Redesigning an antibody Fv against a YCII-related protein

The target was a YCII-related domain-containing protein from the Terrabacteria group: MEYLYRLTLIKRLLKEENWTKADEKIVTDHFHHLKSWTEEGKVVMAGRTTNEDASQFGIVIFYATNAQEAEHMMNEDPAIKKGIMKGELFPFKIALQG

The starting antibody Fv, numbered sequentially along each chain, was: VH: EVKLHQSGAELVNPGASVKISCKAPGYTDYDDDFEWVKQRPGHGLEWIGEIQEMRKTINYNEKFKDKATFTADTSSNTAYMQLSSLTSDDSAVYYCAKEFFYYWGQGTTVTVSS VL: DIELTQSPSSMYASLGERVTITCKASQDILNEVNWFQQKPGKSPKTLIYHAKTLGDGVPSRFSGSGSGQDYSLIISSLEFEDMGIYYCLQDVNYDDTFGGGTKLELK

Modelled complex:
Amino acid sequence: MEYLYRLTLIKRLLKEENWTKADEKIVTDHFHHLKSWTEEGKVVMAGRTTNEDASQFGIVIFYATNAQEAEHMMNEDPAIKKGIMKGELFPFKIALQG
Amino acid sequence: EVKLHQSGAELVNPGASVKISCKAPGYTDYDDDFEWVKQRPGHGLEWIGEIQEMRKTINYNEKFKDKATFTADTSSNTAYMQLSSLTSDDSAVYYCAKEFFYYWGQGTTVTVSS
Amino acid sequence: DIELTQSPSSMYASLGERVTITCKASQDILNEVNWFQQKPGKSPKTLIYHAKTLGDGVPSRFSGSGSGQDYSLIISSLEFEDMGIYYCLQDVNYDDTFGGGTKLELK
């Protein structure tokens, strides 16, 4: 079954001067984690908006067997697990894909 | 796959400057850093510093603050390091790296003539 | 500054041996340790990042261990192609430092 989680930065990281190298490395870990799931066929796509204001967000569209597994998978995302982003889970349906 | 391409070898006079480029063609727009590393012949690796393109921040190793200057061109995903007031101690291979050292360039040899 | 002390500075080992290289930090580096292999005339190659995570395409005989101030790179069974110089790097903050390197020679 398809699911989507939406990613938003925590308040501290909305200000550029508050980023540390550790925060930046968590973003890199997040990318590599999603790359691995994409290669395994678990993630359909991942992306982010390119606007530079506080309304920016990312999405991950993925497969899970049920909502409980989907929530577990979302919470294993390094960005969520290490607390630099918040995740919100939605059941999803892929209607069109290029 | 990500491939970092550095500009070619340089033979320069003492007191001159040199500018090394590092290009990451085919990289996505999540790329946020370029790291620079020095290796003198027969020596280990030294961190020179980094530039964060998207955040427009620059961090230098204190040892290199008066030696190296970083710039970047976001539109071409290319970083530059300028080395100034060259001496024989600056003769080395210089590497760029991205994704916090996950990917490395091929190296650029700088030779300062005597 | 965070100092990294690599041990040994050089070593000889036979094919099939288990090799352990250590990297000791002057303070807690929060598992932000990277390990690189450099062969003669080549750029460094990432083996391990975040102390224990294996890089893409890196043989499974390589592994990382440790926490706090004490970290190790382990080669479970040495192969001929593993000859070279190994470096650790800490990149916790914007004050990155490399270890002094470990030259690994076969014999």

Every structure and binding outcome here was predicted by computation, and none came from an assay.

The first trial combined heavy-chain F100->G with light-chain E32->D, Y49->H and Y94->K. The starting design, our reference, could not be placed reliably on the target, so the old contacts were unknown. Introducing these changes lowered the predicted affinity. The variant's placement was also uncertain, leaving no structural explanation.

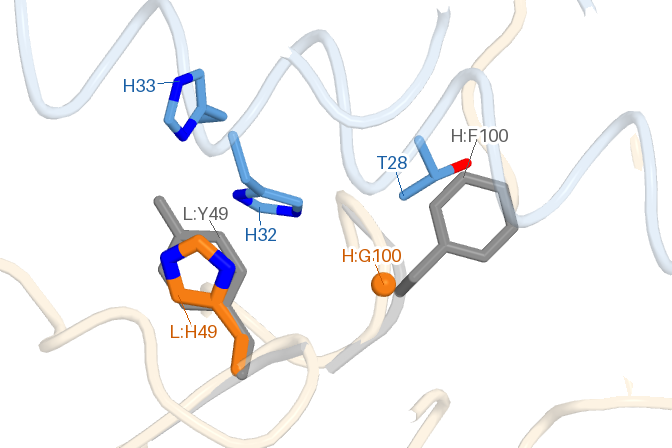
Heavy-chain F100->G and light-chain Y49->H near target T28, H32 and H33, with the old binder laid onto the new pose, old side chains gray, new ones orange and target residues blue. Here and below, any dashes link polar atoms that lie close in one sampled model; the text follows the consensus of the predictions, so the two can differ.

The second trial made heavy-chain K56->I and light-chain Y49->W in the starting design. Against the reference, its predicted binding was judged worse. Again, no dependable pose emerged to tell us why.

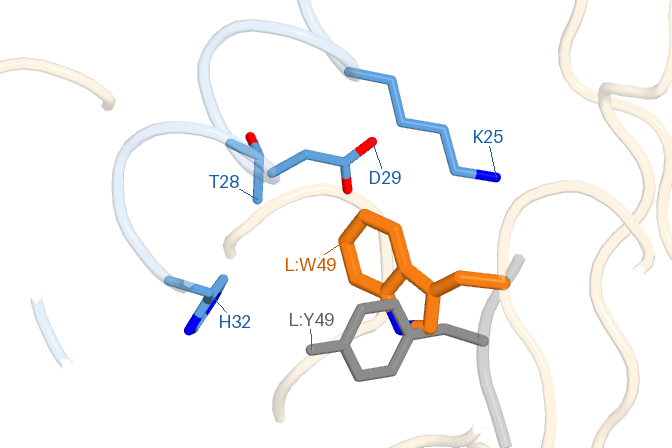
Light-chain Y49->W with target K25, T28, D29 and H32.

Next came heavy-chain D29->F and light-chain Y94->E, at positions whose partners were likewise unknown. When these were introduced, the modelled complex was weaker, and its geometry remained too uncertain to interpret.

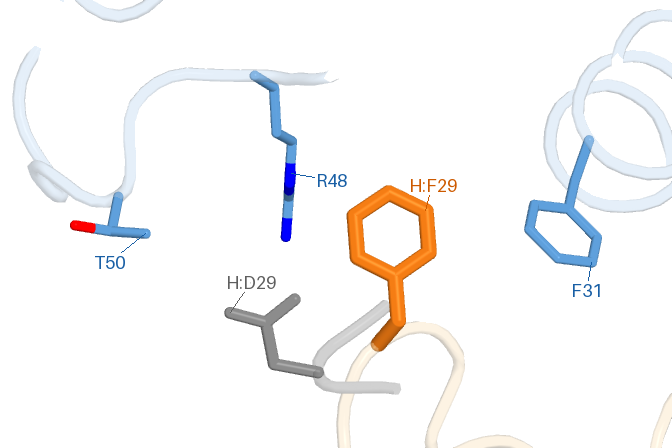
Heavy-chain D29->F with target F31, R48 and T50.

The fourth trial paired heavy-chain D29->H with heavy-chain E99->D, still with no known contacts to go on. The prediction placed it above the reference, and both changes were carried forward. Now there was a credible pose. Heavy-chain H29 rested against target T28 and F31, while heavy-chain D99 touched target T28 and hydrogen-bonded to H32. A ring may have suited the aromatic F31, and the shorter acid may have fitted better beside H32, but neither change was tested alone.

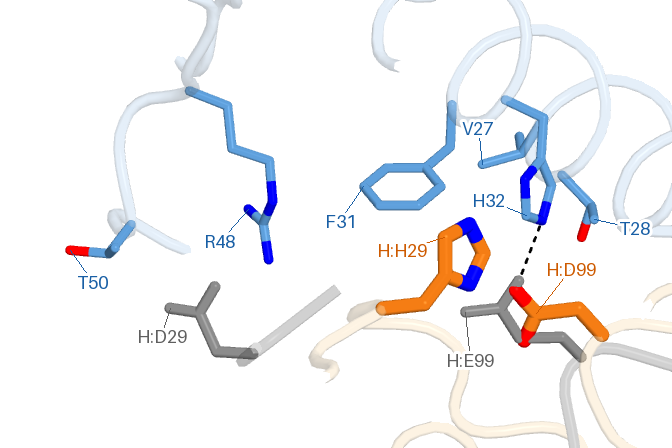
Heavy-chain E99->D and D29->H with target T28, F31, H32 and their neighbours.

The fifth trial made heavy-chain Y103->W and light-chain Y94->K. The first tyrosine lay against target H32; the second hydrogen-bonded to target E24 and the backbone of K21. Introducing the pair reduced the computed affinity. The tryptophan still met H32, but the lysine found no lasting partner, and heavy-chain Y102 lost its hold on target T28 and D29. A positive charge near target K21 may have been unwelcome, as may the new approach of heavy-chain D31 to the similarly charged target E24.

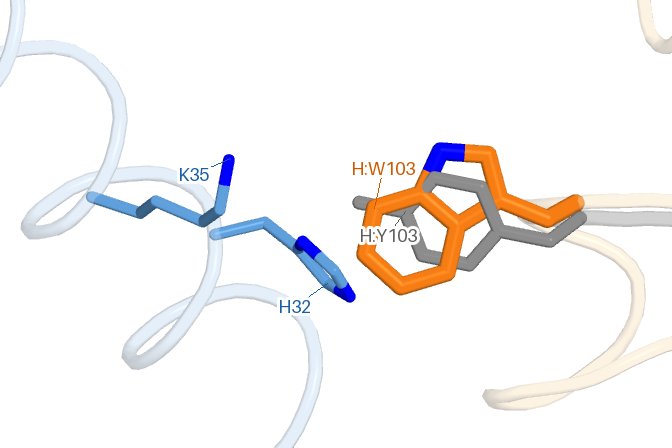
Heavy-chain Y103->W with target H32 and K35.

The sixth trial combined heavy-chain H29->F and Y103->F with light-chain D96->Q. On the target, the histidine touched T28 and F31, the tyrosine touched H32, and the aspartate formed a salt bridge with K21. Predicted binding was judged worse than the reference. Heavy-chain F103 kept its contact, but heavy-chain F29 only grazed target R48, and the neutral glutamine only brushed K21. Losing the charge pair and the histidine's packing probably both cost something.

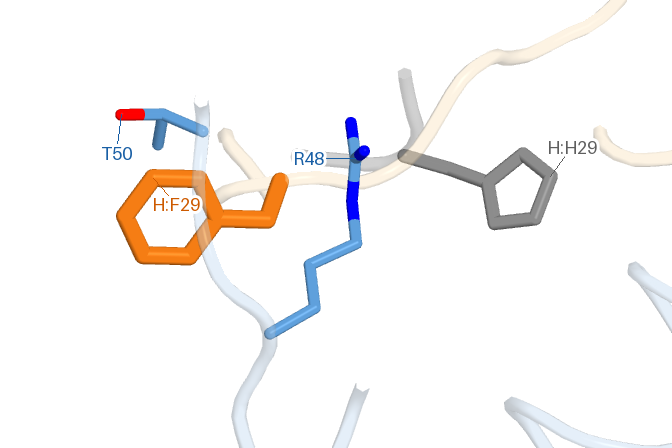
Heavy-chain H29->F near target R48 and T50, with the old binder laid onto the new pose.

The seventh trial brought heavy-chain D31->T and Q52->R together with light-chain E32->W. The aspartate had skimmed target E24 and V27, the glutamine hydrogen-bonded to E24, and the glutamate formed a salt bridge with target K25. With these changes the modelled complex was tighter, and it became the reference.

Heavy-chain R52 now made a salt bridge with target E24, and light-chain W32 spread across target A22, K25 and I26. Elsewhere, heavy-chain E50 paired with target K21, and light-chain Y49 hydrogen-bonded to target D29. Plausibly, E24 preferred a basic neighbour to an acidic one, while the broad tryptophan ring made up for the lost bridge to K25.

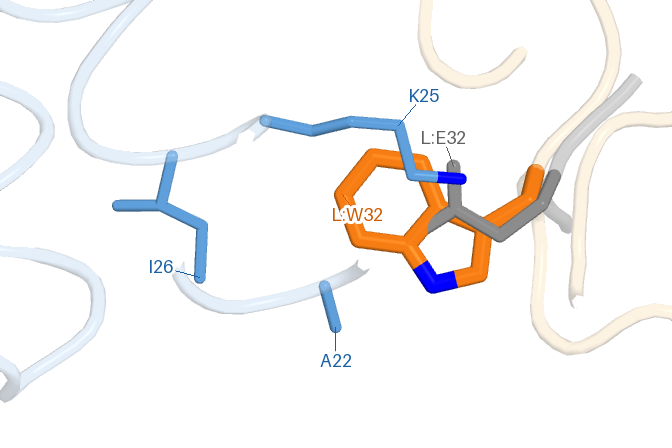
Light-chain E32->W with target A22, K25 and I26.

The eighth trial made heavy-chain Y30->F and R55->K, plus light-chain Y94->P. Heavy-chain Y30 lay on target V27 and R48, the arginine bridged to target E16 and E24 while touching W19, and light-chain Y94 held the target's K21 backbone. The prediction put this variant far below the reference. The phenylalanine lost steady contact, the lysine kept only the E24 bridge, and the proline scarcely reached K21. Neighbouring light-chain N93 also lost its backbone hydrogen bond to K21, suggesting that proline may have distorted the loop.

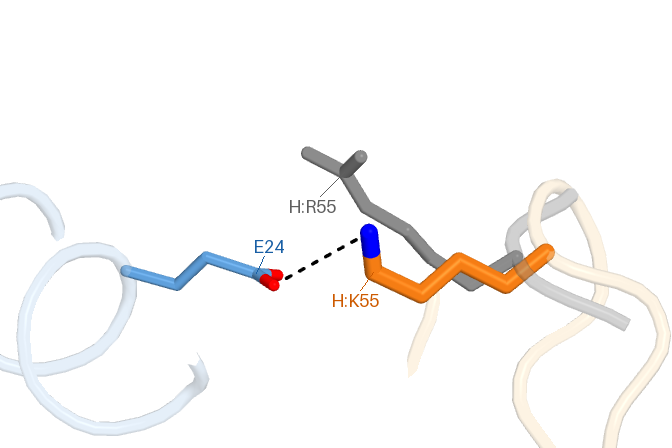
Heavy-chain R55->K near target E24, with the old binder laid onto the new pose.

In the ninth trial, the heavy chain received Y27->R and F100->V. The tyrosine leaned on target K35, and the phenylalanine, in CDR-H3, sat among target K21, E24, K25 and T28. Introducing these changes sharply lowered the predicted affinity. The binder could no longer be positioned with confidence. Valine was probably too small to span those helical turns, and arginine may have been repelled by K35.

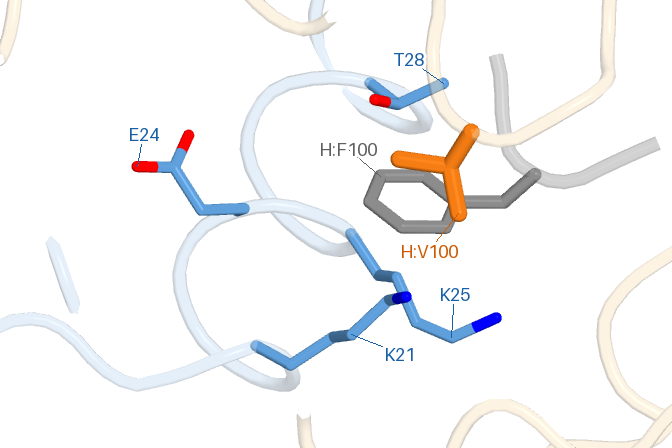
Heavy-chain F100->V with target K21, E24, K25 and T28.

The tenth trial combined heavy-chain Y30->I, T31->V and R55->Q with light-chain Y94->E. The tyrosines and arginine had the partners we met in the eighth trial, and the threonine lightly touched target E24, V27 and T28. Computed binding came out worse than the reference. Isoleucine and valine both met V27, and glutamine reached target W19 and the E16 backbone, but the arginine's salt bridges were gone. The glutamate only grazed target K21. The added packing apparently did not repay the lost polar contacts.

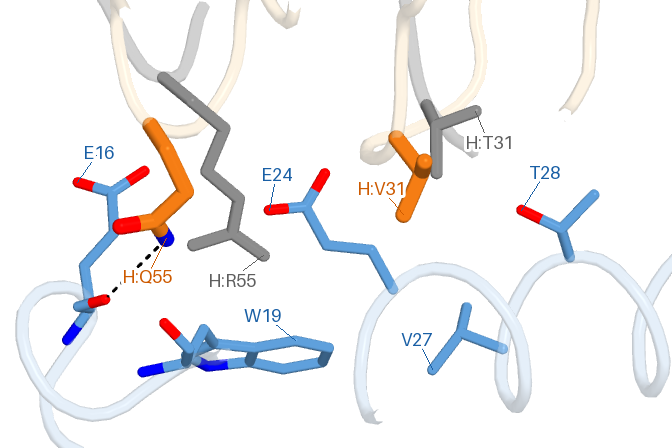
Heavy-chain R55->Q and T31->V with target E16, W19, E24, V27 and T28.

The eleventh trial made heavy-chain Y30->R, M54->F and R55->K, with light-chain Y94->E. The methionine had no steady partner; the others, in order, touched the target at V27 and R48, at E16, W19 and E24, and at K21. Once these changes were introduced, the predicted complex was tighter, and all were kept.

Heavy-chain F54 settled against target E16, W19 and E24, and heavy-chain K55 hydrogen-bonded to the W19 backbone. Heavy-chain R30 touched W19 and hydrogen-bonded to target Q56, despite lying near the positive target R48. The new glutamate again hardly met K21. Since the lysine and glutamate had each appeared in a losing variant, the new packing around W19 seemed the likelier source of the gain.

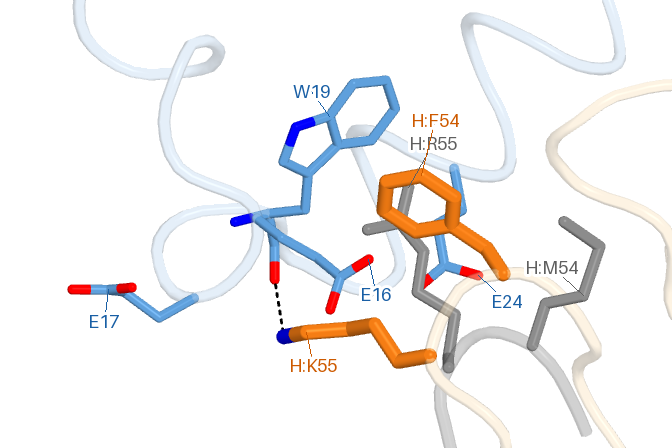
Heavy-chain R55->K and M54->F with target E16, E17, W19 and E24.

The twelfth trial paired heavy-chain E53->L with light-chain V92->Y. The glutamate had no stable contact, and the valine just brushed target K21 and K25. The calculation placed the variant far below the reference. Neither new side chain gained a real grip, so local contacts did little to explain the drop. It may have been indirect: heavy-chain Y27 left target K35, and heavy-chain R30 traded target R48 and Q56 for E16.

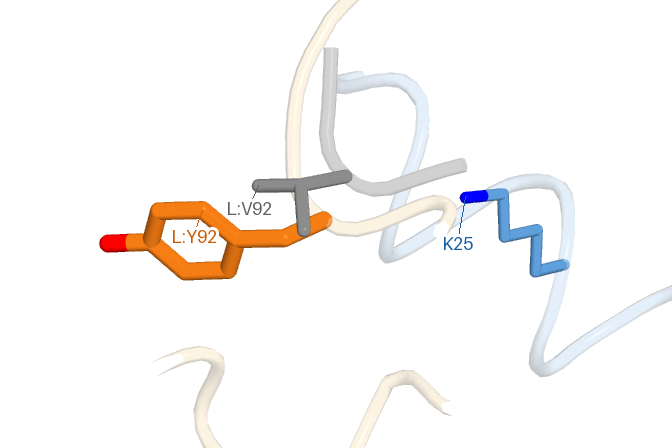
Light-chain V92->Y with target K25.

The thirteenth trial made heavy-chain Y27->F, R52->K, F54->L and Y102->R. In that order, the old residues met the target at F31 and K35, at K21 and E24, around W19, and at H32. Introducing the set greatly lowered the expected affinity. The new phenylalanine touched target F31 and H32, the lysine kept the E24 bridge but left K21, and the leucine made no steady contact. Although the arginine gained a salt bridge to target D29, losing the aromatic cover over W19 may have outweighed it.

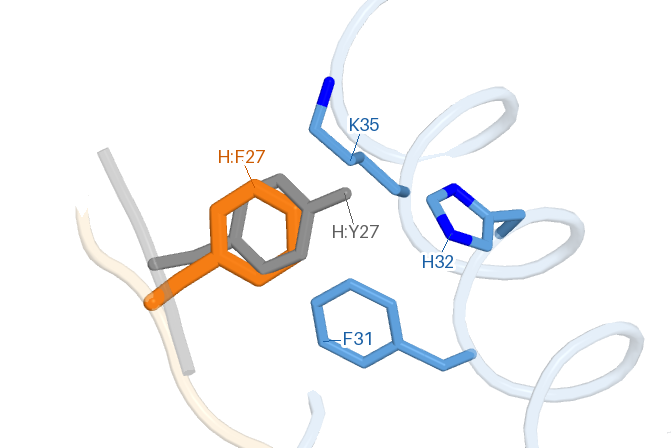
Heavy-chain Y27->F with target F31, H32 and K35.

The fourteenth trial made heavy-chain Y27->M, R52->F, K55->L and F100->Q. The first two positions had the partners just described, the lysine met target E16 and W19, and the phenylalanine lay along the target helix from K21 to T28. Predicted binding was judged far worse than the reference. Methionine lost contact, and heavy-chain F52 touched K21 but could not bridge to target E24. Leucine lay against W19 without the hydrogen bond, and glutamine reached only target K25 and T28. Lost charge pairing and reduced coverage of the helix were both plausible causes.

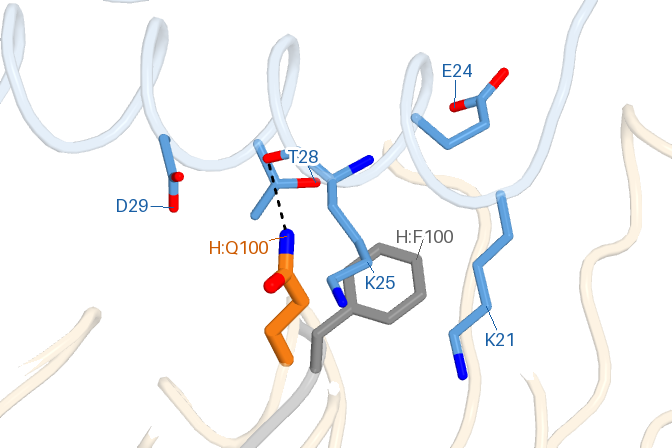
Heavy-chain F100->Q with target K21, E24, K25, T28 and D29.

The fifteenth trial made heavy-chain D33->N and light-chain G55->K, at positions with no steady target contact. With them, the modelled complex was tighter, and both were kept. Neither new residue engaged the target, but light-chain Y49 and D56 gained hydrogen bonds to target D29 and S36 respectively, while heavy-chain R30 lost its bond to target Q56. The benefit was presumably indirect, through loop shape or overall charge.

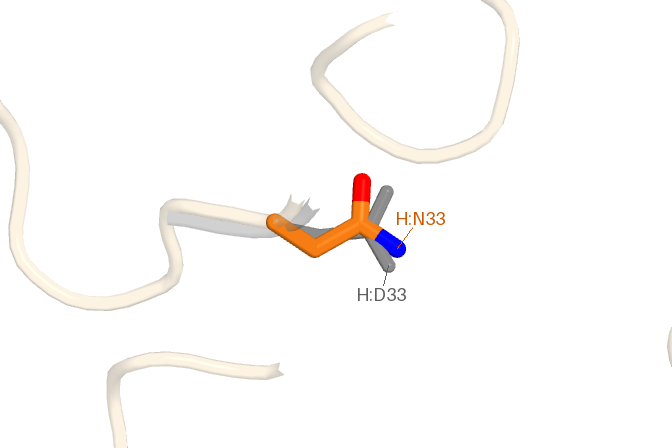
Heavy-chain D33->N, with no target residue near enough to be drawn.

That variant was the best overall, with a confident interface and far better predicted binding than the start: VH: EVKLHQSGAELVNPGASVKISCKAPGYTHRTDNFEWVKQRPGHGLEWIGEIREFKKTINYNEKFKDKATFTADTSSNTAYMQLSSLTSDDSAVYYCAKDFFYYWGQGTTVTVSS VL: DIELTQSPSSMYASLGERVTITCKASQDILNWVNWFQQKPGKSPKTLIYHAKTLKDGVPSRFSGSGSGQDYSLIISSLEFEDMGIYYCLQDVNEDDTFGGGTKLELK

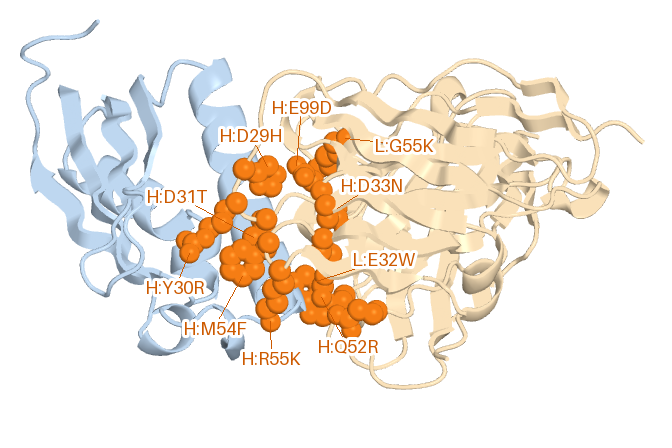
The whole final complex, with the target pale blue, the binder pale orange and side chains that differ from the start as orange spheres.

So what did this target want? The predictions favored rings along its helix: heavy-chain F100 between target K21 and T28, light-chain W32 over target A22 and K25, heavy-chain Y27 and H29 around target F31, and heavy-chain Y102 and Y103 at target H32. Around target W19, they favored an aromatic at heavy-chain 54, accompanied by the long side chains of heavy-chain R30 and K55.

They also favored matched polar partners: acids at light-chain 91 and 96 for target K25 and K21, a short acid at heavy-chain 99 for target H32, and a small neutral hydroxyl at heavy-chain 31 for target E24 and T28. Light-chain Y49, H50 and D56 supplied hydrogen bonds to target D29, K82 and S36. Arginine stayed at heavy-chain 52, although its bridge to target E24 was absent from the final model.

The predictions argued against giving up the rings at heavy-chain 27, 54 and 100, neutralizing light-chain D96, putting lysine or proline at light-chain 94, and pairing leucine at heavy-chain 53 with tyrosine at light-chain 92. Because every change came with others, these preferences were firmer for the combinations than for any single residue.